The target is a cyclic nucleotide-binding domain-containing protein from Paramagnetospirillum.

Target sequence: MSTVNPEAMEAMLDRLVFQAGDIIFEEGDPSETAFIIRSGAVDIVKRNPGGDVVLVRLTAPKAFGELSLIDNSPRSAAAIAAEKTELMVITAEKFKAKISGLDPFMHNWVLFLKHRILDLSSRVEE

Starting nanobody, numbered sequentially like the target: QVQLQESGGGLVQAGGSLRLSCAASGNDLRNFRIGWYRQAPGKEREFVAAISPPGRTSYADSVKGRFTISRDNAKNTVYLQMNSLKPEDTAVYYCASGNKNYWGQGTQVTVSS

Predicted structure:
């Protein structure tokens, strides 16, 4: 998860509105976009047979959906609007171009951080 | 790359029905989450309904029970069946793959009272 300068991004990105309970994406969906929360809140949810587990609730100006874009993996969790939420949309093309332009050391560092975040997230479910 | 074309909009009286179509050229829609969004004048685009690759559907509360999203894999087309239409459903309707930024012209739905 990351914080970005929303003023610098606002002029270049489309916006979408989701109402409370709307599903932004499902676990397992192909990753095509990331999002920046402009207002509202998003729950990151792991679907389990015994019931859903909310891993974290994100508010502005947090971002989400970026982890699967780093290595082209499917969505690792669902994203559900917790209230009326306005998102700015980051396309996979722009994001992946920035990642692939990193020098090899920084690219590996980003992958390391992603794996550490996922590892810590799985422990929250225990 | 996937190109999506919306159709099926029009003018209808309250209580009426319309079926919107989202036809794709290029990639197979089966492999994508496809969503319908709508934009009323002066408002941002808002989520309406979506269908994910295994066939799981989701709906905004304002349309549950009235709208049905479906997919015809043979025609590479996603449909939005809109029943019991209300004036507040008036908007331009857009389909998109994976909540994409690339929006076409959309299809106008106007519901008169």
């Amino acid at each position: 998860m990351s914080t970005v300068n929303p003023e610098a991004m606002e002029a270049m990105l489309d916006r979408l509105v989701f109402q409370a309970g709307d599903i932004i994406f499902e676990e397992g969906d192909p990753s095509e976009t990331a999002f920046i929360i402009r207002s509202g809140a998003v729950d990151i949810v792991k679907r389990n047979p015994g019931g859903d587990v909310v891993l974290v609730r994100l508010t502005a100006p947090k971002a989400f959906g970026e982890l699967s874009l780093i290595d082209n993996s499917p969505r690792s969790a669902a994203a559900i609007a917790a209230e009326k939420t306005e998102l700015m949309v980051i396309t996979a093309e722009k994001f992946k171009a920035k990642i692939s332009g990193l020098d090899p050391f920084m690219h590996n560092w980003v992958l390391f951080l992603k794996h550490r975040i996922l590892d810590l997230s799985s422990r929250v479910e225990e | 790359q996937v190109q999506l074309q919306e159709s099926g909009g029009g003018l209808v009286q309250a209580g009426g029905s319309l079926r919107l179509s989202c036809a794709a050229s290029g990639n197979d829609l089966r492999n994508f989450r496809i969503g319908w969004y709508r934009q009323a004048p002066g408002k941002e685009r808002e989520f309406v309904a979506a269908i994910s690759p295994p066939g799981r559907t989701s709906y905004a509360d304002s349309v549950k029970g009235r709208f049905t999203i479906s997919r015809d894999n043979a025609k590479n087309t996603v449909y939005l069946q809109m029943n019991s239409l209300k004036p507040e459903d008036t908007a331009v309707y857009y389909c998109a793959s994976g909540n994409k930024n690339y929006w076409g012209q959309g299809t106008q739905v106007t519901v008169s009272s």

All structures and binding outcomes here are computed predictions, with no experiment behind them.

Q: The starting nanobody is the first reference. In CDR1, R33 hydrogen-bonds to the backbone of target I23 and I24 and rests against F25 and D29, while N31 grazes target P30. With N31V+R33I, does predicted binding drop?

A: Yes, it drops, and the reference stays. The variant has no reliable pose. Isoleucine's side chain cannot donate hydrogen bonds, a likely cost, though N31V may contribute.

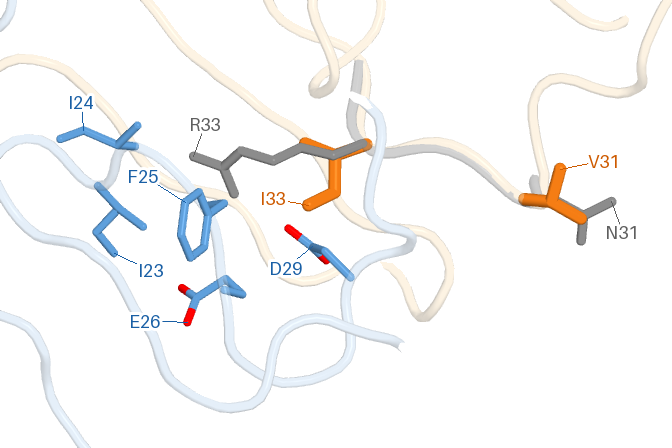
N31V+R33I overlaid on the reference pose near target I23, I24, F25 and D29, with old side chains gray, new ones orange and target residues blue. Throughout, dashed lines are the polar contacts of just the one model drawn; the discussion ignores those that don't recur across predictions.

Q: R33D+S97D changes that same arginine and a CDR3 serine that brushes target E32. Does the variant retain, exceed or fall short of the reference's predicted binding?

A: It falls short, with no dependable placement. The new carboxylates would sit near target D29 and E32, so repulsion is plausible.

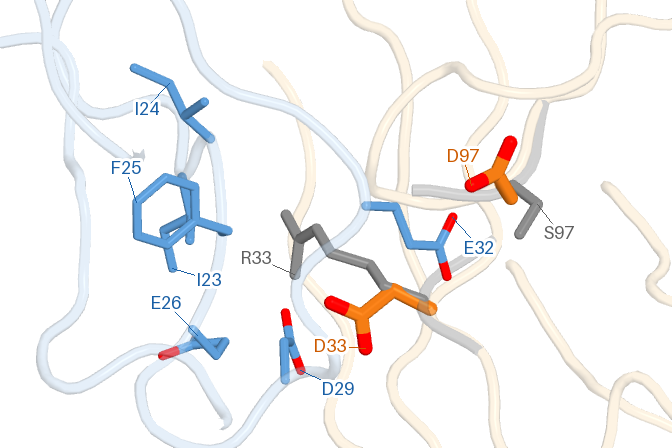
R33D+S97D overlaid near target I23, I24, D29 and E32.

Q: In CDR2, R56 lies against target E26, and in CDR3, N99 just reaches target T33. Is R56N+N99F predicted to bind more weakly or more strongly?

A: More weakly, and its position is uncertain. Losing a positive charge beside a glutamate could hurt, as could crowding by phenylalanine.

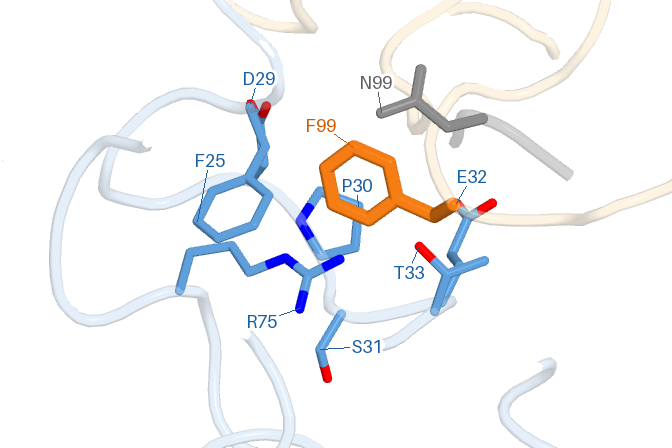
N99F overlaid near target P30, S31, E32 and T33.

Q: R33Q+N99T replaces the arginine bonded to the target's backbone and the asparagine beside target T33. Does predicted binding fall?

A: Yes, and no convincing pose emerges. Glutamine can donate hydrogen bonds, but it is shorter than arginine and neutral, which may suit this acidic patch less well.

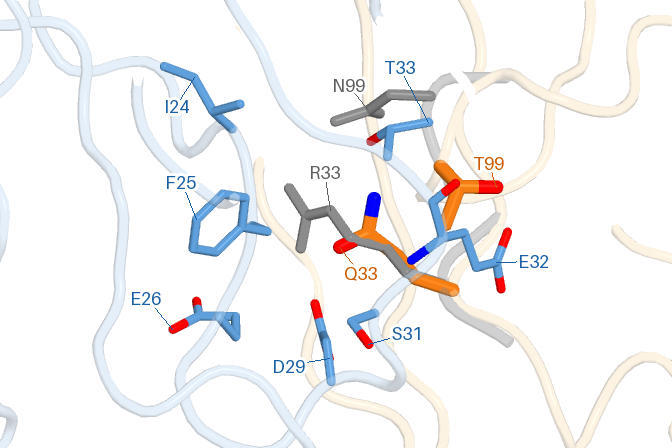
R33Q+N99T overlaid near target I24, F25, D29 and T33.

Q: R33Q+S97T pairs the same replacement with a small change at the serine skimming target E32. Does it match, beat or trail the reference in predicted binding?

A: It trails, again without a settled pose. R33Q is common to this round and the previous one, which casts suspicion on it without isolating it.

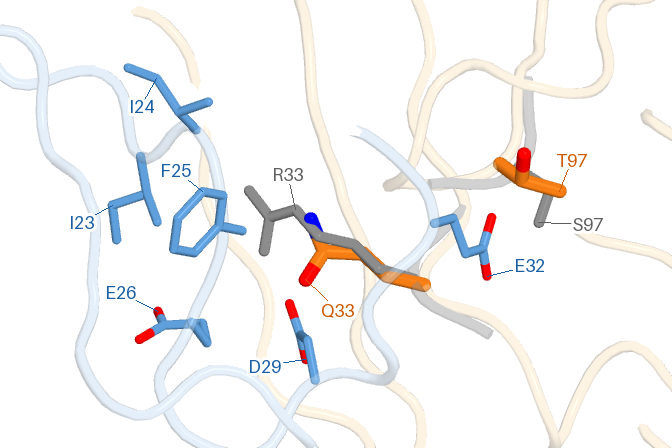
R33Q+S97T overlaid near target I23, I24, D29 and E32.

Q: In CDR3, S97 lightly touches target E32, and N101 leans on target T91. Weaker or stronger in the prediction: the binder with S97W+N101D?

A: Weaker, with no trustworthy pose. Tryptophan may need more room than serine leaves, and aspartate brings negative charge to an already acidic surface.

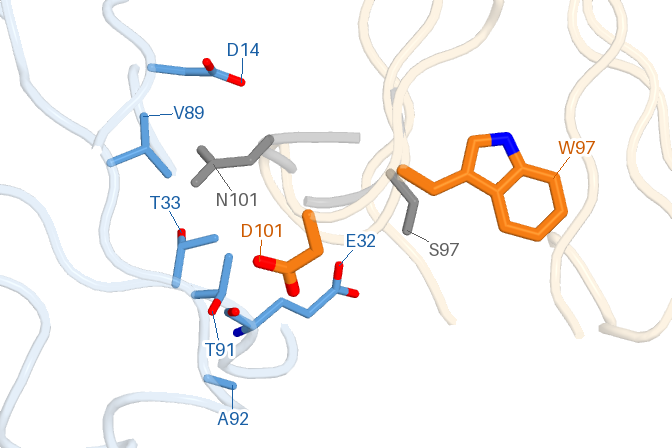
S97W+N101D overlaid near target D14, E32 and T91.

Q: P53 in CDR2 grazes target D29 and P30, and Y102 in CDR3 grazes target E93. Does P53F+Y102F lower predicted binding?

A: Yes, and the docking is uncertain. Such light contacts explain little, though removing proline may loosen the loop.

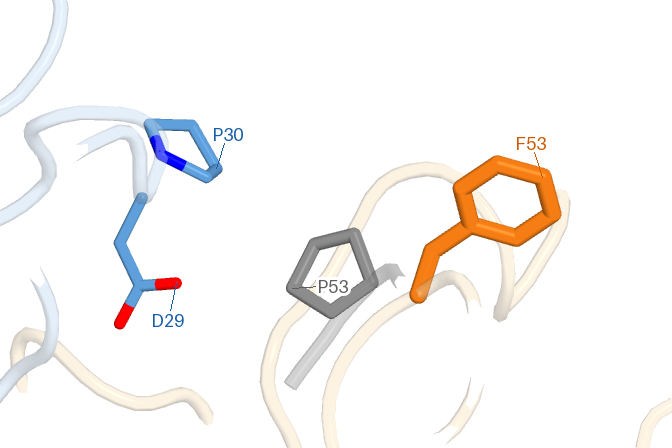
P53F overlaid near target D29 and P30.

Q: F32M+R33G alters the CDR1 ring resting on target E32 and the arginine bonded to target I23 and I24. Is predicted binding retained, exceeded or reduced?

A: Reduced, with no reliable pose. Glycine has no side chain to make arginine's bonds, and flexible methionine may replace a flat ring poorly.

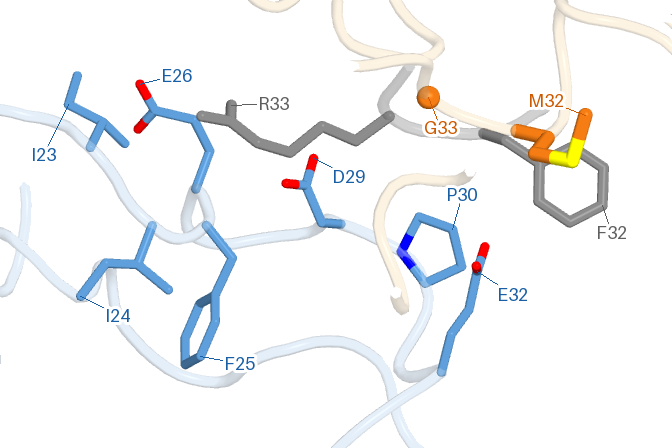
F32M+R33G overlaid near target I23, I24, D29 and E32.

Q: P53 sits lightly by target D29 and P30, while G98 in CDR3 hydrogen-bonds through its backbone to target E32. Is P53K+G98Y expected to be weaker or stronger?

A: Weaker, and it cannot be placed with confidence. Lysine might suit the nearby aspartate, but both mutations change backbone freedom and could reshape their loops.

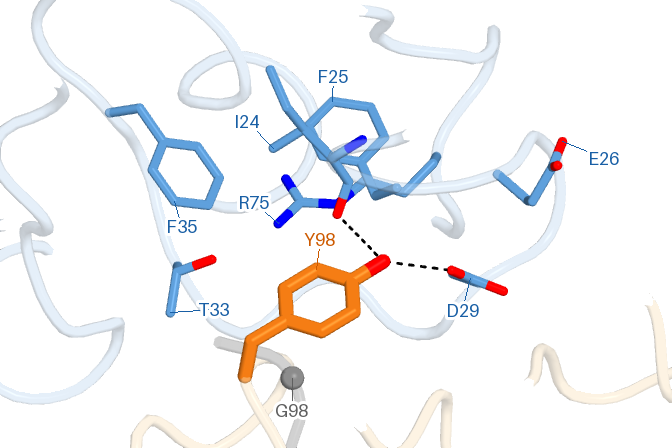
G98Y with target F25, D29, T33 and F35.

Q: R33Y+N101H puts rings in place of the arginine lying over target F25 and D29 and the asparagine against target T91. Does modelled binding decline?

A: Yes, and the pose is doubtful. Tyrosine could lie against a phenylalanine, but it lacks arginine's charge and probably cannot reproduce its bonds to the backbone.

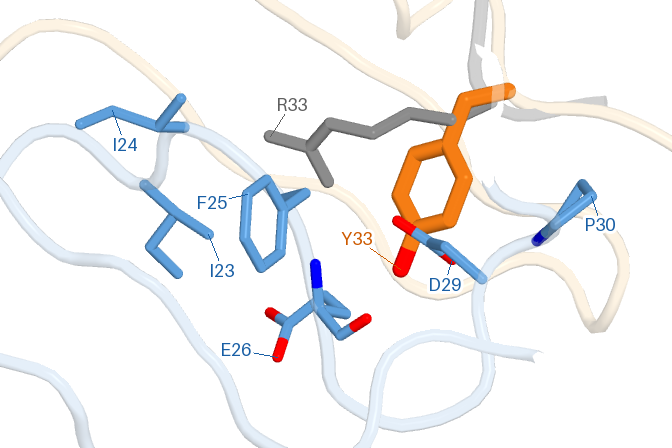
R33Y overlaid near target I23, I24, F25 and D29.

Q: S52 in CDR2 hydrogen-bonds to target D29, and N101 contacts target T91. Does S52T+N101G equal, exceed or fall short of the reference's predicted binding?

A: It falls short, with no clear placement. Threonine keeps the hydroxyl but adds a methyl that may disturb its aim, while glycine removes the side chain facing target T91.

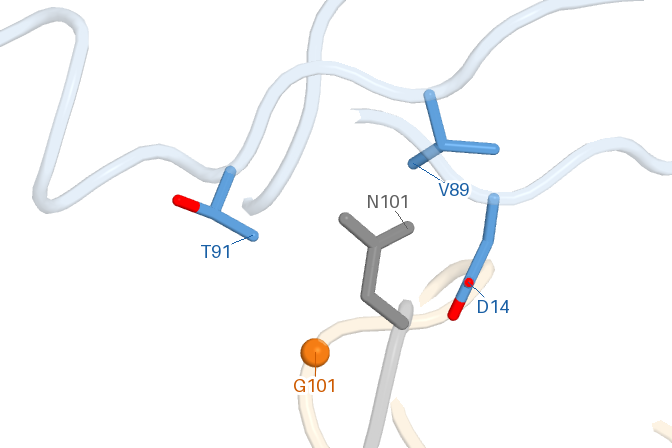
N101G overlaid near target D14, V89 and T91.

Q: R33 bonds to the backbone of target I23 and I24, and R56 lies along target E26. Weaker or stronger, as modelled: R33K+R56Q?

A: Weaker, without a credible pose. Lysine keeps the charge but lacks arginine's broad, flat array of hydrogen-bond donors. The charge lost at binder position 56 could matter just as much.

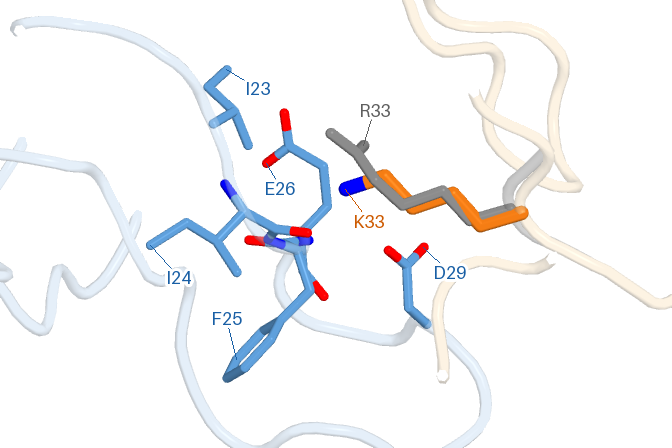
R33K overlaid near target I23, I24, F25 and D29.

Q: S97I+Y102W enlarges the CDR3 residues that brush target E32 and E93, respectively. Does predicted binding go down?

A: Yes, and no firm pose appears. Greasy bulk is probably a poor partner for glutamates, which prefer water or hydrogen-bond donors.

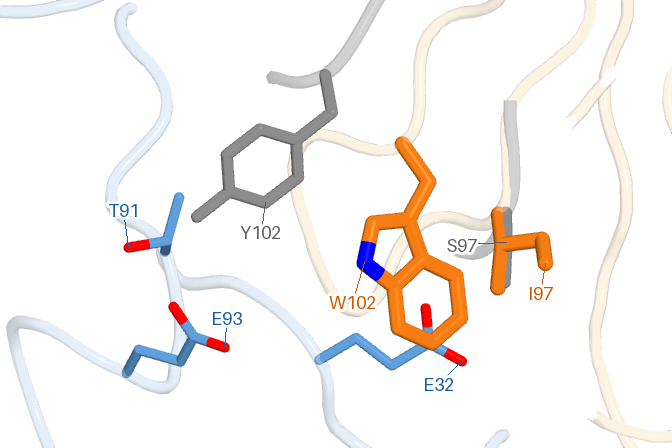
S97I+Y102W overlaid near target E32, T91 and E93.

Q: S52P+N101S changes the serine bonded to target D29 and the asparagine resting on target T91. Does it keep, surpass or fall below the reference's predicted binding?

A: It falls below, with an unreliable pose. Proline cannot donate the bond to the aspartate, and serine may be too short to stand in for N101.

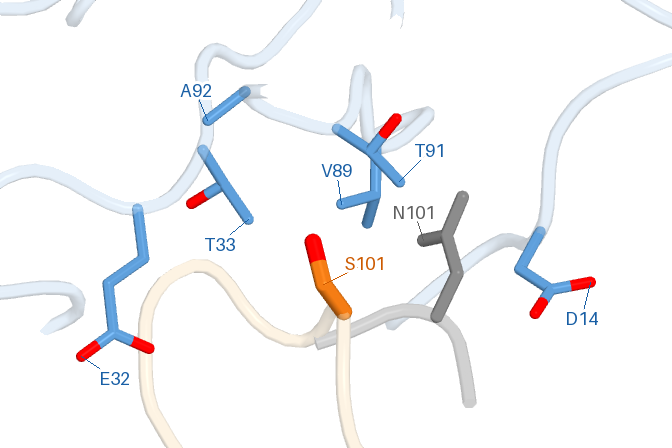
S52P+N101S, showing N101S overlaid near target D14, V89 and T91.

Q: R33K+N99L replaces the arginine anchored at target I23 and I24 and the asparagine skimming target T33. Is the prediction weaker or stronger?

A: Weaker, with the placement unresolved. Lysine has now lost ground alongside different mutations, suggesting that charge alone is not enough at binder position 33, although leucine may also be responsible.

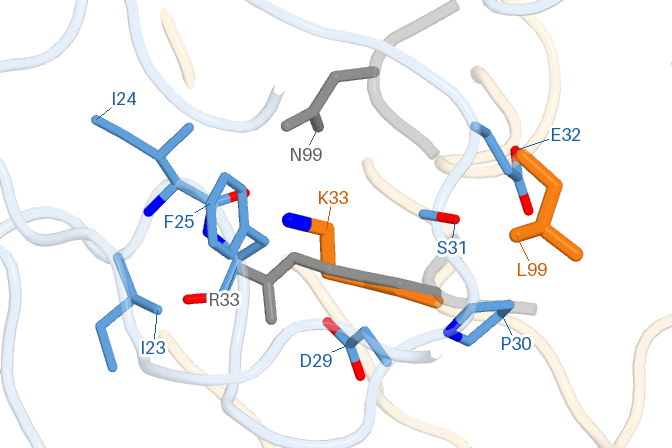
R33K+N99L overlaid near target I23, I24, D29 and E32.

Q: S58 in CDR2 rests on target I23, and N99 just touches target T33. With S58N+N99S, does predicted binding drop?

A: No, it climbs sharply, and this variant becomes the reference. N58 keeps the contact with target I23 and adds a hydrogen bond to E26, while S99 settles against target F35. The longer amide probably reaches a carboxylate that serine could not, and the small serine may let CDR3 sit closer. Neither mutation can be credited alone.

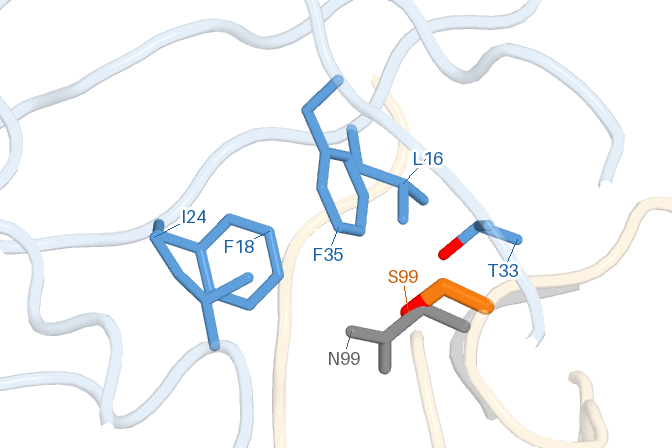
N99S with target L16, F18, I24, T33 and F35.

Q: N58 now touches target I23 and bonds to E26, and its neighbor Y59 grazes target D22. Does N58Y+Y59Q retain, exceed or fall short of the reference's predicted binding?

A: It falls far short, so the reference stands. No reliable pose remains. Tyrosine may be too large to preserve the bond to target E26, and Y59Q could unsettle the adjoining backbone.

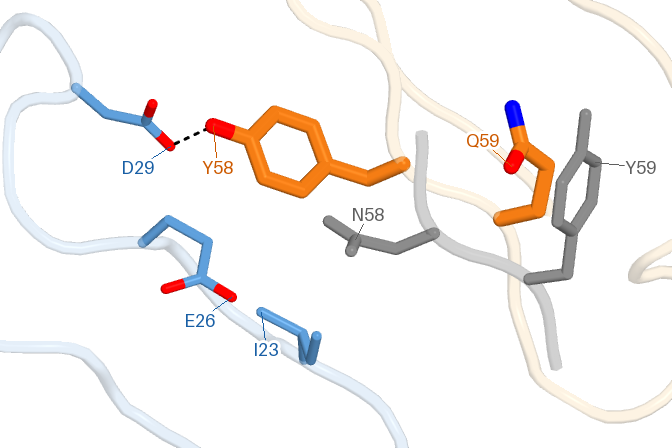
N58Y+Y59Q with target I23, E26 and D29.

Q: In CDR3, S99 lies against target F35, and K100 brushes target T33. Weaker or stronger in the prediction: S99N+K100L?

A: Much weaker, with no dependable pose, and the pair is dropped. N58 is still present, so it does not suffice by itself. The result fits a preference for a small residue at binder position 99, but K100L clouds that reading.

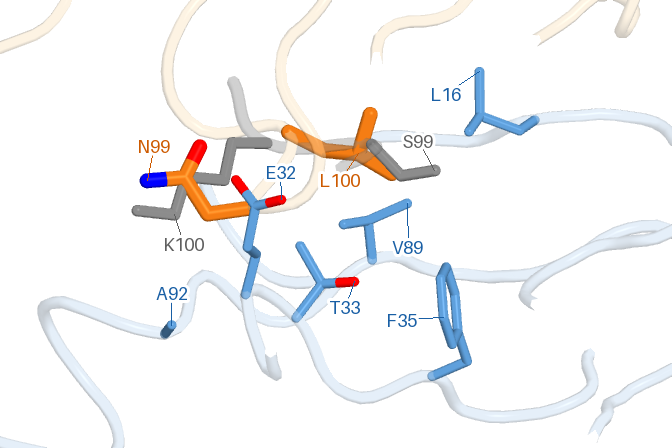
S99N+K100L overlaid near target E32, T33 and F35.

Q: L29 in CDR1 has no lasting contact with the target, and K100 only skims target T33. Does L29I+K100A reduce predicted binding?

A: No, it rises, and both mutations are kept. Neither new residue touches the target steadily. Elsewhere, N101 gains a hydrogen bond to target T91, while S99 loses its contact with target F35. A small shift of CDR3 is a possible cause, but the contacts do not reveal which mutation helps.

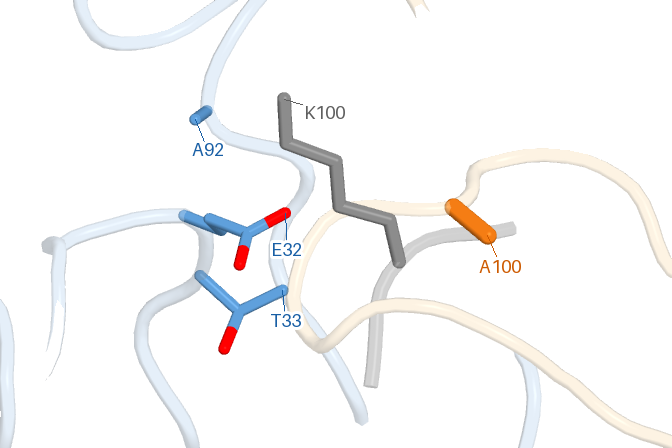
K100A with target E32, T33 and A92.

The best design overall is the start with L29I+S58N+N99S+K100A. Its predicted binding is far better than the start's, and its modelled interface is moderately confident.

Final sequence: QVQLQESGGGLVQAGGSLRLSCAASGNDIRNFRIGWYRQAPGKEREFVAAISPPGRTNYADSVKGRFTISRDNAKNTVYLQMNSLKPEDTAVYYCASGSANYWGQGTQVTVSS

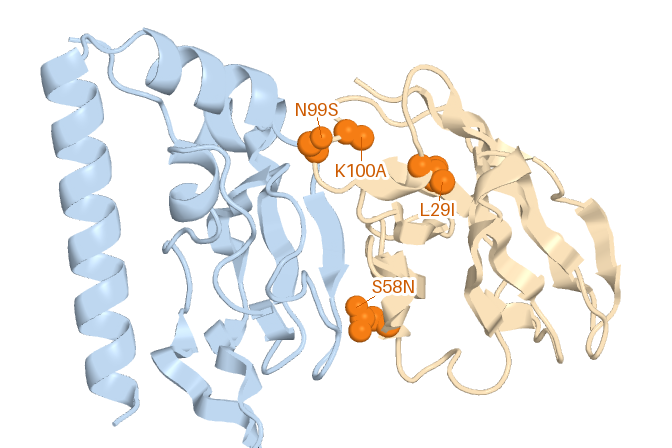
The final complex, with the target pale blue, the binder pale orange and the side chains that differ from the start as orange spheres.

Against this target, the predictions favor hydrogen-bond donors and positive charge facing the stretch from I23 to D29. Arginine at binder position 33 bonds to the backbone of target I23 and I24, rests on F25 and forms a salt bridge with D29. Every variant replacing it fares worse, though each carries a second mutation. Nearby, the binder's S52 offers a hydroxyl to target D29 and P53 rests on target P30. Target E26 takes a salt bridge from R56 and a hydrogen bond from the amide of N58.

In CDR3, the predictions favor small or polar residues. S97 bonds to target E32, which F32 and S99 also touch, and the backbone of G98 bonds to target T33. N101 bonds to target T91 and E93, beside a compact A100.

The framework supplies the rest, though no round tests it. The binder's R45 and F47 pair backbone to backbone with target V17. The aromatic Y37 and W103 cover target L16, F47 meets target F18 and D22, and W103 bonds to target D14. The binder's E44 forms a salt bridge with target R15. Like charges remain close between E44 and target E86, and between R56 and target R47.

The predictions argue against replacing the binder's R33, even with lysine, against adding acidic residues near the target's carboxylates, and against bulky side chains at binder positions 53, 58 and 97 to 100. Because all mutations come in pairs, these preferences remain inferences.